Interviewer: The target is a TIR domain-containing protein from Capitella teleta.

Target sequence: MFDGEYDAFVSFAWDDREAVRTVSESLEGEHGFSCCLHDRDFHPAQPFLDQMGRSMDASRRVLCFLSPDFVKSKYCVWEFKHSFEEDDLRGMRRLVAILLEPVNDTDFDKTNEVVRKYISKFTYLDINDPDFMVKLLRIMARGKG

Starting minibinder: SLSEEARRRLYEIFGPDPTLEELAELIYNMGGMHDDEEIAALAAVIGVTAEELIRAYEEYARRKAAR

In silico complex, binder last:
């Protein structure tokens, strides 16, 4: 039995922070979910590298906001890969991929191949989908309790 | 110095020989500086001063802002 500290760990490239905050503020304010964002919620007196995995592993969902900047960031790809592998170990899918903008084939290489393989095999959300928030809220609501 | 956990994560992210640019990128994606001791420890991994790493981060951030 696992009780996460947050409903969602929010994984994103720093350049995408404004678009991501729009979504996380809606989840928190309008819909009452708790979100972990590292720039806001990590403890300032504790090393960042020690907190990365712990906060993500303690969250019920992991929301990865995909973009060209996300897949180019080894930091972000590590978070994605860590969550994907942890889901396999747990036998459950916490990882939710959210496409912020198209990622071209030329943005992928061996270092981020796990992301490309994921989106070719698994359902992901698209922020530009008219039903994006309805779909995200459905996912967030399932398993809460 | 970095904890064993932090060293393992750094290796998982960047491999055995992170570059100055890669550490600057890490700090940028962290949203900037959180802990002076961690920055000094990161700089020590690649044999530069904390000030050199901070300067590299500031340069990296300026390039990102220019986009």
């Amino acid at each position: 039995m696992f009780d996460g500290e947050y409903d969602a760990f929010v994984s994103f490239a720093w350049d995408d922070r404004e678009a991501v905050r729009t979504v996380s503020e809606s989840l928190e304010g309008e819909h009452g979910f708790s979100c972990c964002l590292h720039d806001r919620d990590f403890h300032p007196a504790q090393p960042f590298l020690d907190q990365m995995g712990r906060s993500m592993d303690a969250s019920r969902r992991v929301l990865c906001f995909l973009s060209p900047d996300f897949v180019k960031s080894k930091y972000c790809v590590w978070e994605f890969k860590h969550s994907f592998e942890e889901d396999d170990l747990r036998g459950m899918r916490r990882l939710v991929a959210i496409l912020l903008e198209p990622v071209n084939d030329t943005d992928f290489d061996k270092t981020n191949e796990v992301v490309r393989k994921y989106i070719s095999k698994f359902t992901y959300l698209d922020i530009n989908d008219p039903d994006f928030m309805v779909k995200l809220l459905r996912i967030m609501a399932r398993g809460k309790g | 110095s970095l904890s064993e956990e932090a060293r393992r994560r750094l290796y998982e992210i960047f491999g055995p020989d992170p570059t100055l640019e890669e550490l600057a990128e890490l700090i940028y994606n962290m949203g900037g500086m959180h802990d002076d001791e961690e920055i000094a420890a990161l700089a020590a991994v690649i044999g530069v001063t904390a000030e050199e790493l901070i300067r590299a981060y500031e340069e990296y951030a300026r390039r990102k802002a220019a986009r």

Designer: All structures and outcomes here come from prediction rather than measurement.

Interviewer: Were the binder to carry L26Y, how would it fare against the starting sequence?

Designer: Likely worse. Binder L26, in helix 2, packs against the target's L49 and Y75. Tyrosine keeps both, but binder E38 loses its contact with target F48 and its hydrogen bond to the target's L49 backbone. The larger ring may disturb the surrounding fit, so leucine stays.

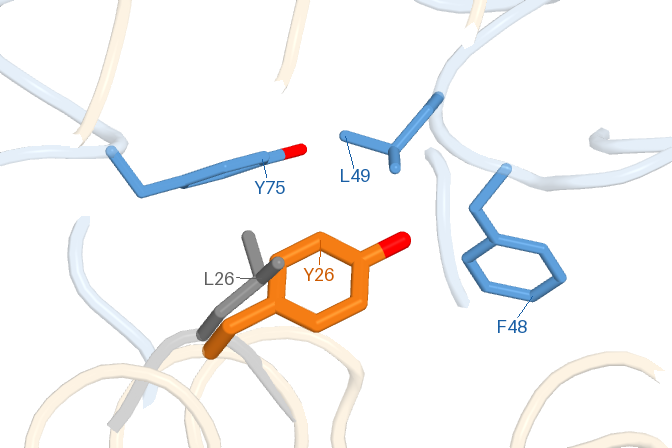
L26Y near target F48, L49 and Y75, with the old side chain gray, the new one orange and target residues blue. Each close-up shows one of several predicted models, with close polar atoms joined by dashes; only those that persist from model to model count as bonds in the text.

Interviewer: Call the best design so far the parent sequence. Would an M30K variant bind less well than that?

Designer: No, it is predicted to bind about as well. Binder M30, in helix 2, lies against target F48, and lysine touches both F48 and F42. Its long carbon chain probably substitutes for methionine's. With no clear gain, M30 remains.

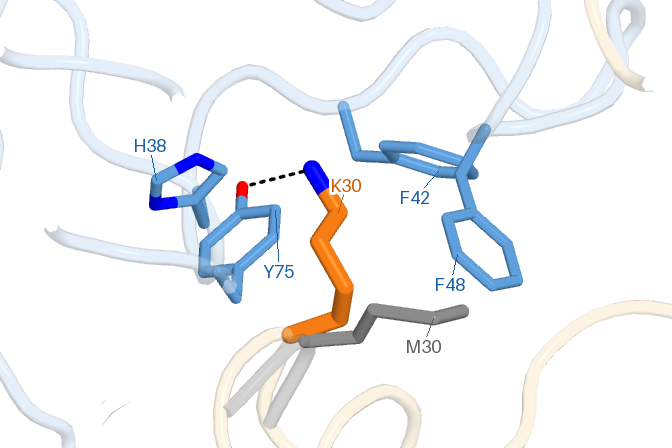
M30K beside target H38, F42, F48 and Y75.

Interviewer: With A6Q and M33N together, does the binder still hold on as well?

Designer: Yes, and even better in the prediction. In helix 1, glutamine keeps alanine's contact with target L49 and hydrogen-bonds to target D50, which binder S3 releases. The binder's loop residue M33 has no steady partner, whereas asparagine touches target D39 and bonds to the backbone at H38 and F42. Both amides find polar partners, though this trial cannot divide the credit. Both join the parent sequence.

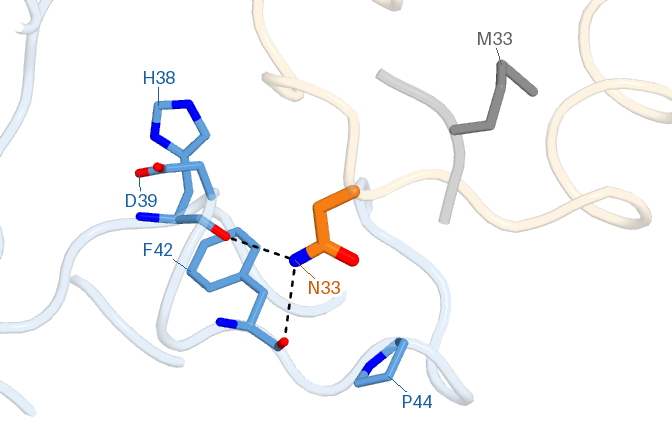
M33N near target H38, D39, F42 and P44, with the old binder laid onto the new pose.

Interviewer: Where does M30A stand relative to that new parent sequence?

Designer: Far behind in predicted binding. Alanine still touches target F48, but binder N33 loses its contacts with target H38, D39 and F42. Since lysine is tolerated here, I infer that position 30 needs a long side chain to fill the space beside the target's aromatic rings.

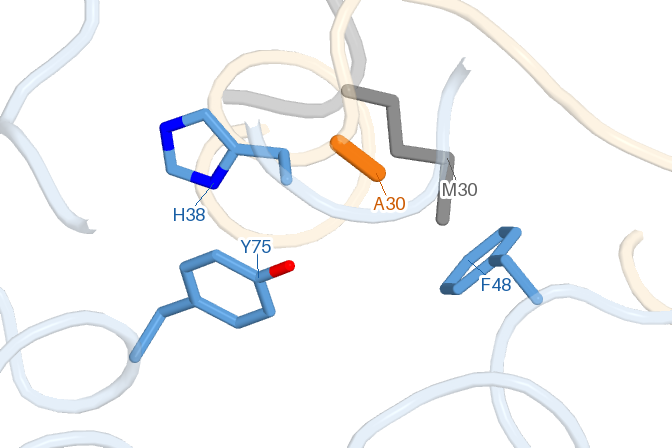
M30A with target H38, F48 and Y75.

Interviewer: What consequence does G31N have for binding?

Designer: Predicted binding weakens. Binder G31, in the loop after helix 2, only grazes target W14 and D39. Asparagine rests against W14, but binder N33 again loses its partners. Glycine allows backbone angles that other residues find costly, and this loop may rely on that.

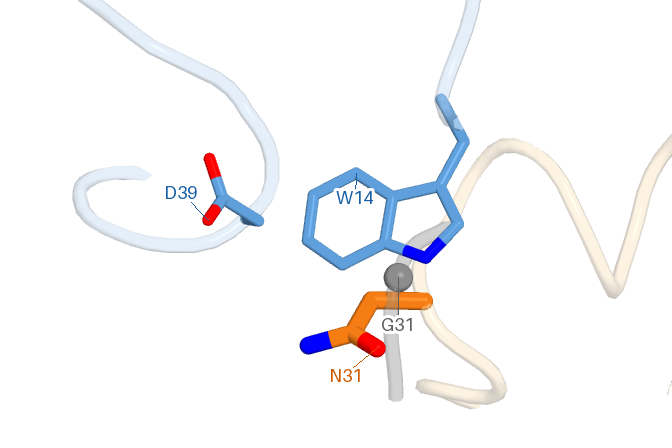
G31N next to target W14 and D39.

Interviewer: How would the binder fare with both L26Y and L42F?

Designer: Likely far worse than the parent sequence. Tyrosine adds contacts with target P44 and F48. In helix 3, binder L42 only skims target L49, while phenylalanine meets target P44, A45 and F48. But the binder shifts position, and its Q6 leaves target L49 and D50. Two larger rings may be more than the original arrangement can accommodate.

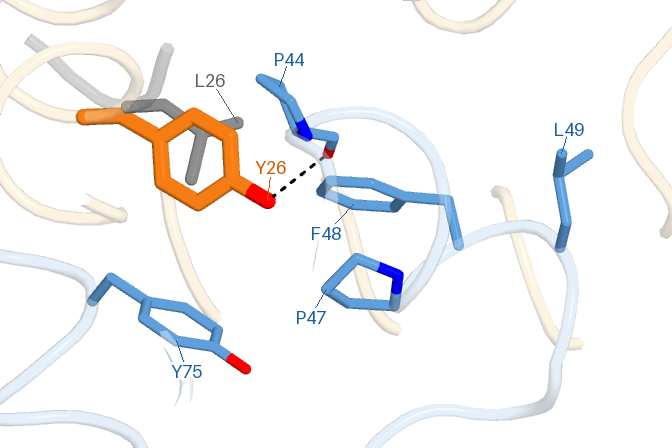
L26Y among target P44, P47, F48, L49 and Y75.

Interviewer: Would a variant with F14L and E25A bind less well?

Designer: No, about as well, the prediction says. In helix 1, leucine takes over phenylalanine's packing against target K74, so a ring seems unnecessary. In helix 2, glutamate only brushes target K72 and S73, leaving alanine little to lose. Binder N33 loses its contacts here too, so that loss alone need not signal a poorer design. Neither substitution is kept.

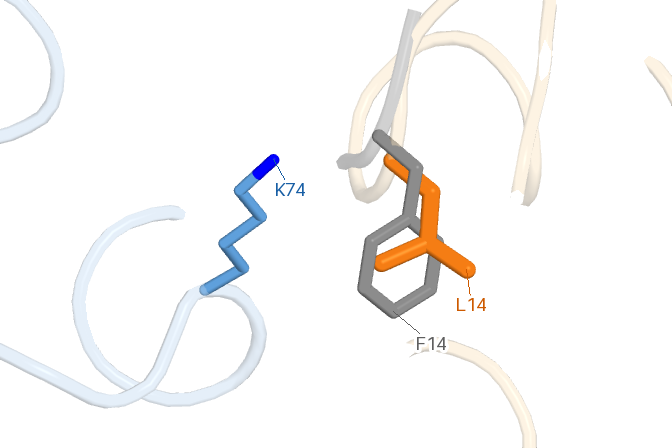
F14L beside target K74.

Interviewer: Does the N33L variant hold on as well as the parent sequence?

Designer: No, it is expected to hold less well. Asparagine's bonds to the target backbone at H38 and F42 disappear, and leucine finds no steady contact. Like the original methionine, it has no polar group suited to that backbone, which suggests that asparagine contributes in its own right.

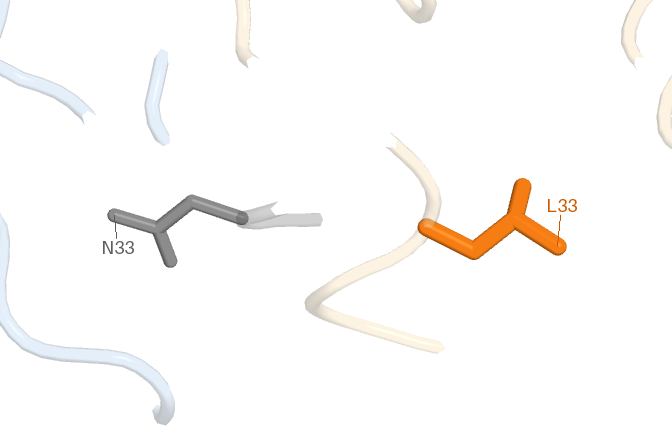
N33L, with the old binder laid onto the new pose and no target residue close enough to draw.

Interviewer: And where does E22D stand?

Designer: Ahead of the parent sequence in predicted binding, so it is carried forward. At this helix 2 position, both glutamate and aspartate form a salt bridge with target K74. The contacts don't explain the gain. Possibly the shorter side chain gives up less freedom when it pairs with the lysine.

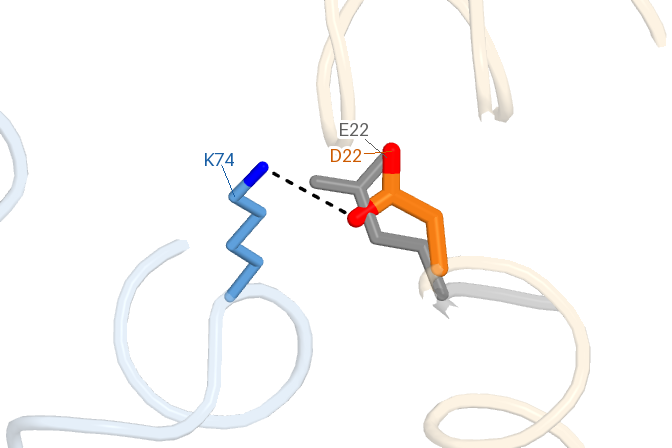
E22D with target K74.

Interviewer: What does R9Y do to binding?

Designer: Predicted binding is essentially unchanged. Binder R9, in helix 1, lies against target M52 and W78 and hydrogen-bonds to the backbone at L49 and M52. Tyrosine keeps the packing without those bonds, so covering this hydrophobic patch may matter more than charge. Arginine stays.

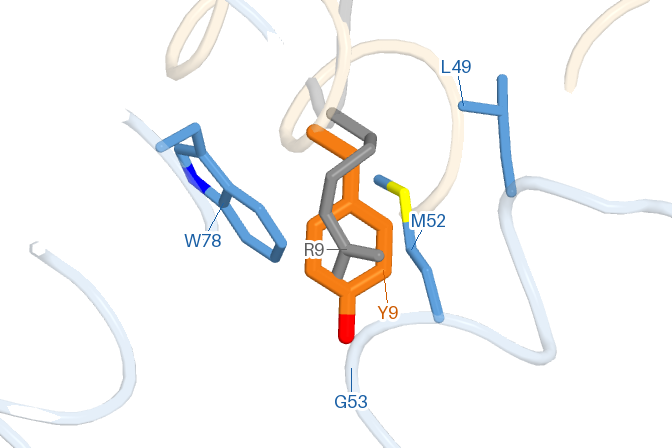
R9Y near target L49, M52, G53 and W78.

Interviewer: Were the binder to carry D22F and N33K, how would it fare?

Designer: Likely far worse. Phenylalanine can lean on target K74 but cannot replace aspartate's salt bridge. Lysine gives up asparagine's backbone bonds and makes only glancing contact with target D39, R40 and F48. Each substitution removes a polar interaction, and either or both could be responsible.

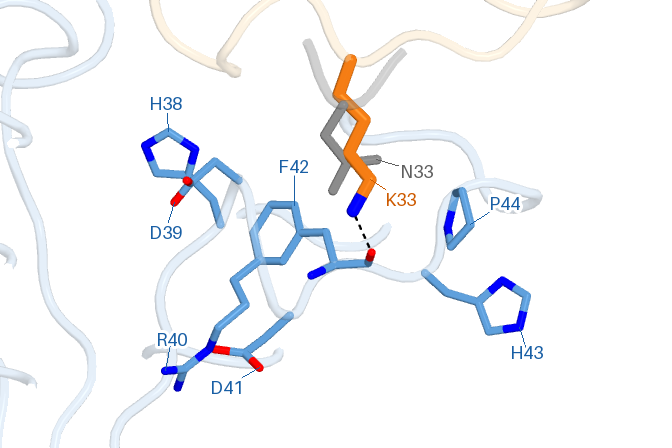
N33K alongside the target stretch from H38 to P44.

Interviewer: Would L42V bind less well than the parent sequence?

Designer: No, the two are predicted to be about equal. Valine, like leucine, hardly reaches target L49. This helix 3 position sits at the margin of the interface, where a smaller hydrophobic residue apparently costs little. Leucine is retained.

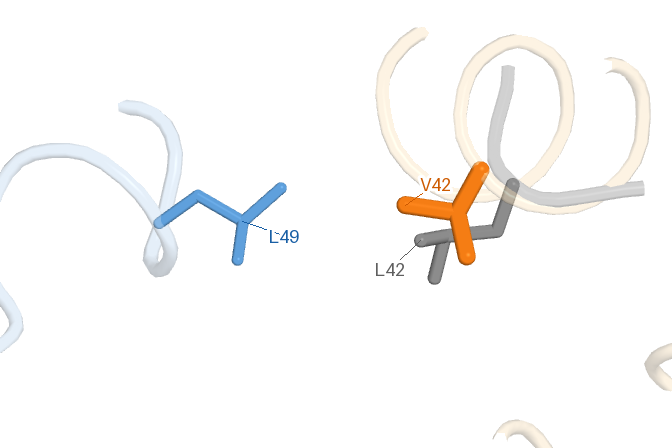
L42V near target L49.

Interviewer: With E38L and R67H, does the binder keep its hold?

Designer: No, its predicted hold is weaker. Binder E38, in helix 3, packs against target P47 and F48 and accepts backbone hydrogen bonds from F48 and L49, which leucine's side chain cannot do. Binder R67, at the C-terminus, forms salt bridges with target D15 and D69, while the shorter, mostly neutral histidine has no steady contact. The two losses cannot be weighed separately.

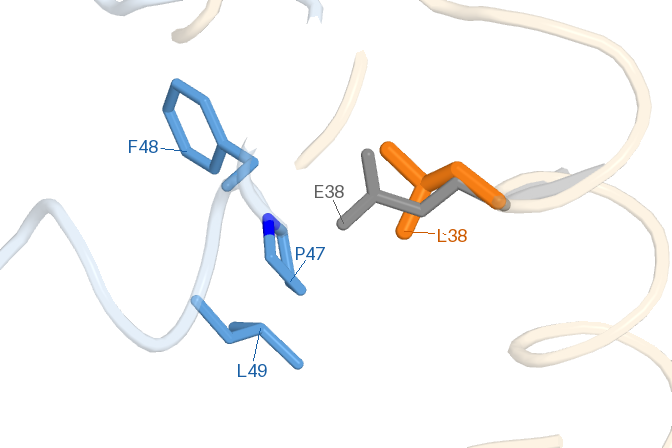
E38L beside target P47, F48 and L49.

Interviewer: Where does N29I stand relative to the parent sequence?

Designer: Far behind, as modelled. Binder N29, in helix 2, bonds through its side chain to the target's W14 backbone and through its own backbone to target H38. Isoleucine loses both, though it still touches target Y75. A branched, nonpolar residue probably fits poorly where the target backbone needs a hydrogen-bonding partner.

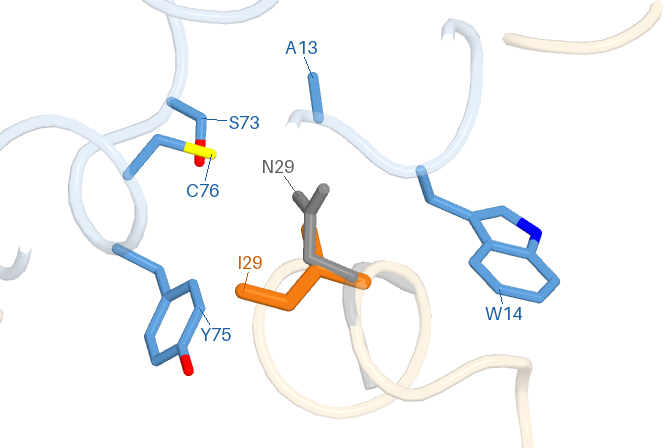
N29I among target A13, W14, S73, Y75 and C76.

Interviewer: What is the consequence of L10A?

Designer: Binding is predicted to weaken. Binder L10, in helix 1, packs against target L49, which alanine can scarcely reach. Binder L2 also loses that leucine, and binder Q6 loses target D50. The bulk of L10 seems to help seat this end of the helix.

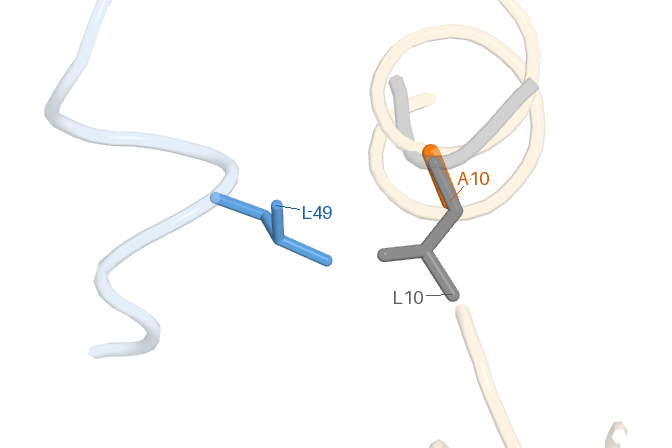
L10A next to target L49.

Interviewer: How would the binder fare with N29Q?

Designer: Likely better, and this becomes the parent sequence. Glutamine preserves asparagine's bonds to target W14 and H38 and its packing on Y75. Binder I13, L26 and M30 gain contacts with target Y75, F48 and H38 respectively, although binder E25 and N33 lose bonds to the target backbone. Unlike isoleucine, glutamine keeps the amide, and its extra length may let its neighbours settle more snugly.

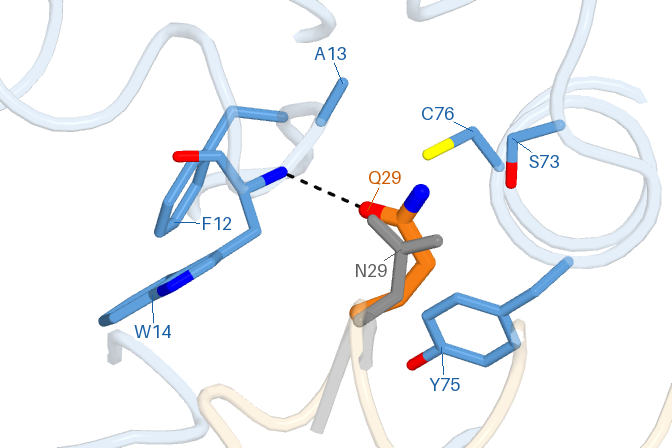
N29Q among target F12, A13, W14, S73, Y75 and C76.

Interviewer: Would R9K bind less well than this parent sequence?

Designer: No, about as well by prediction. Binder R9 now rests only on target W78. Lysine adds packing on target M52 and backbone bonds to L49 and M52, with no clear benefit. As with tyrosine, those bonds seem to matter little provided W78 is covered. R9 remains.

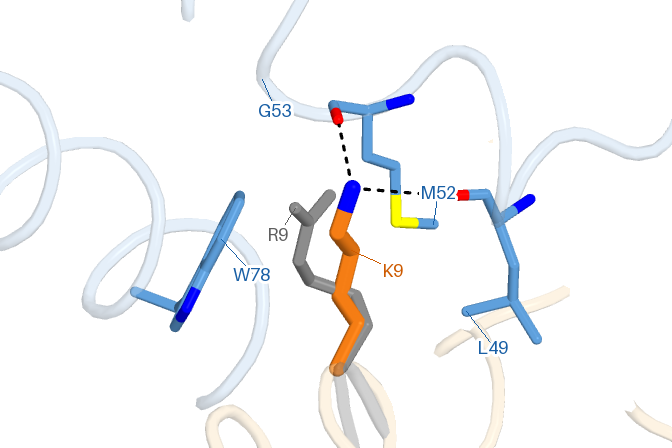
R9K near target L49, M52, G53 and W78.

Interviewer: Does a variant with E38N and K64S hold on as well?

Designer: No, it is predicted to hold less well. Asparagine is shorter than glutamate and loses the bond to the target's F48 backbone, barely reaching P47 and F48. In helix 4, serine gives up lysine's salt bridges with target D15 and D69. Both positions lose reach and charge, so I cannot single out either, and neither substitution is kept.

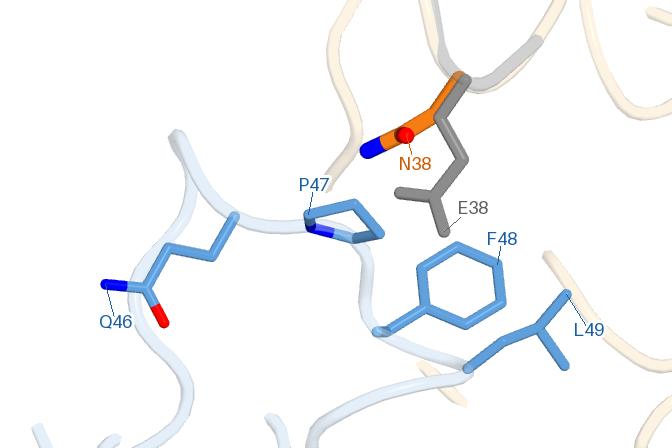
E38N beside target Q46, P47, F48 and L49.

Interviewer: Which design is best overall?

Designer: The one carrying A6Q, E22D, N29Q and M33N. Its predicted binding is far better than the start's, and its interface is modelled with confidence.

Final sequence: SLSEEQRRRLYEIFGPDPTLEDLAELIYQMGGNHDDEEIAALAAVIGVTAEELIRAYEEYARRKAAR

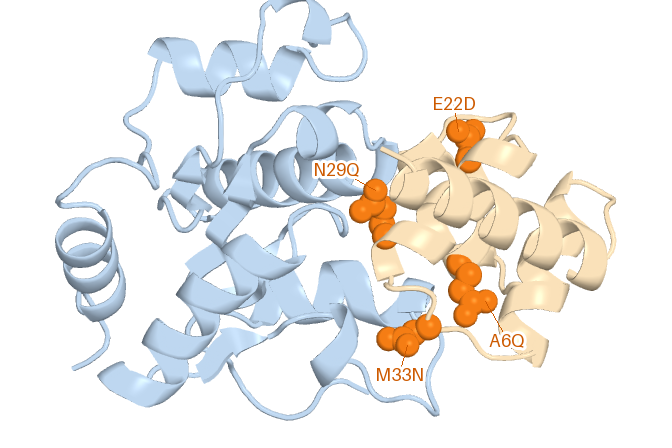
The final complex, with the target pale blue, the binder pale orange and side chains that differ from the start as orange spheres.

Interviewer: What does this target want from a binder?

Designer: The predictions favor fitted hydrophobic packing against target F48, L49, Y75 and W78. On the binder, that means leucine at 10 and 26, isoleucine at 13 and a long side chain at 30. Around this they favor well-placed polar groups: glutamine at 29 for the target's W14 backbone, aspartate at 22 for target K74, and asparagine at 33 beside target H38 and D39, with glycine kept at 31.

Binder Q6 pairs with target D50, binder E38 with the target's F48 backbone, and binder K64 and R67 with target D15 and D69. These look worth keeping, though the evidence comes from paired substitutions. Binder Y28 sits against target W14 and D15 but is untested. Binder positions 9, 14, 25 and 42 allow some variation.

The predictions argue against alanine at 10 or 30, nonpolar residues at 29 or 33, and tyrosine at 26, especially alongside phenylalanine at 42.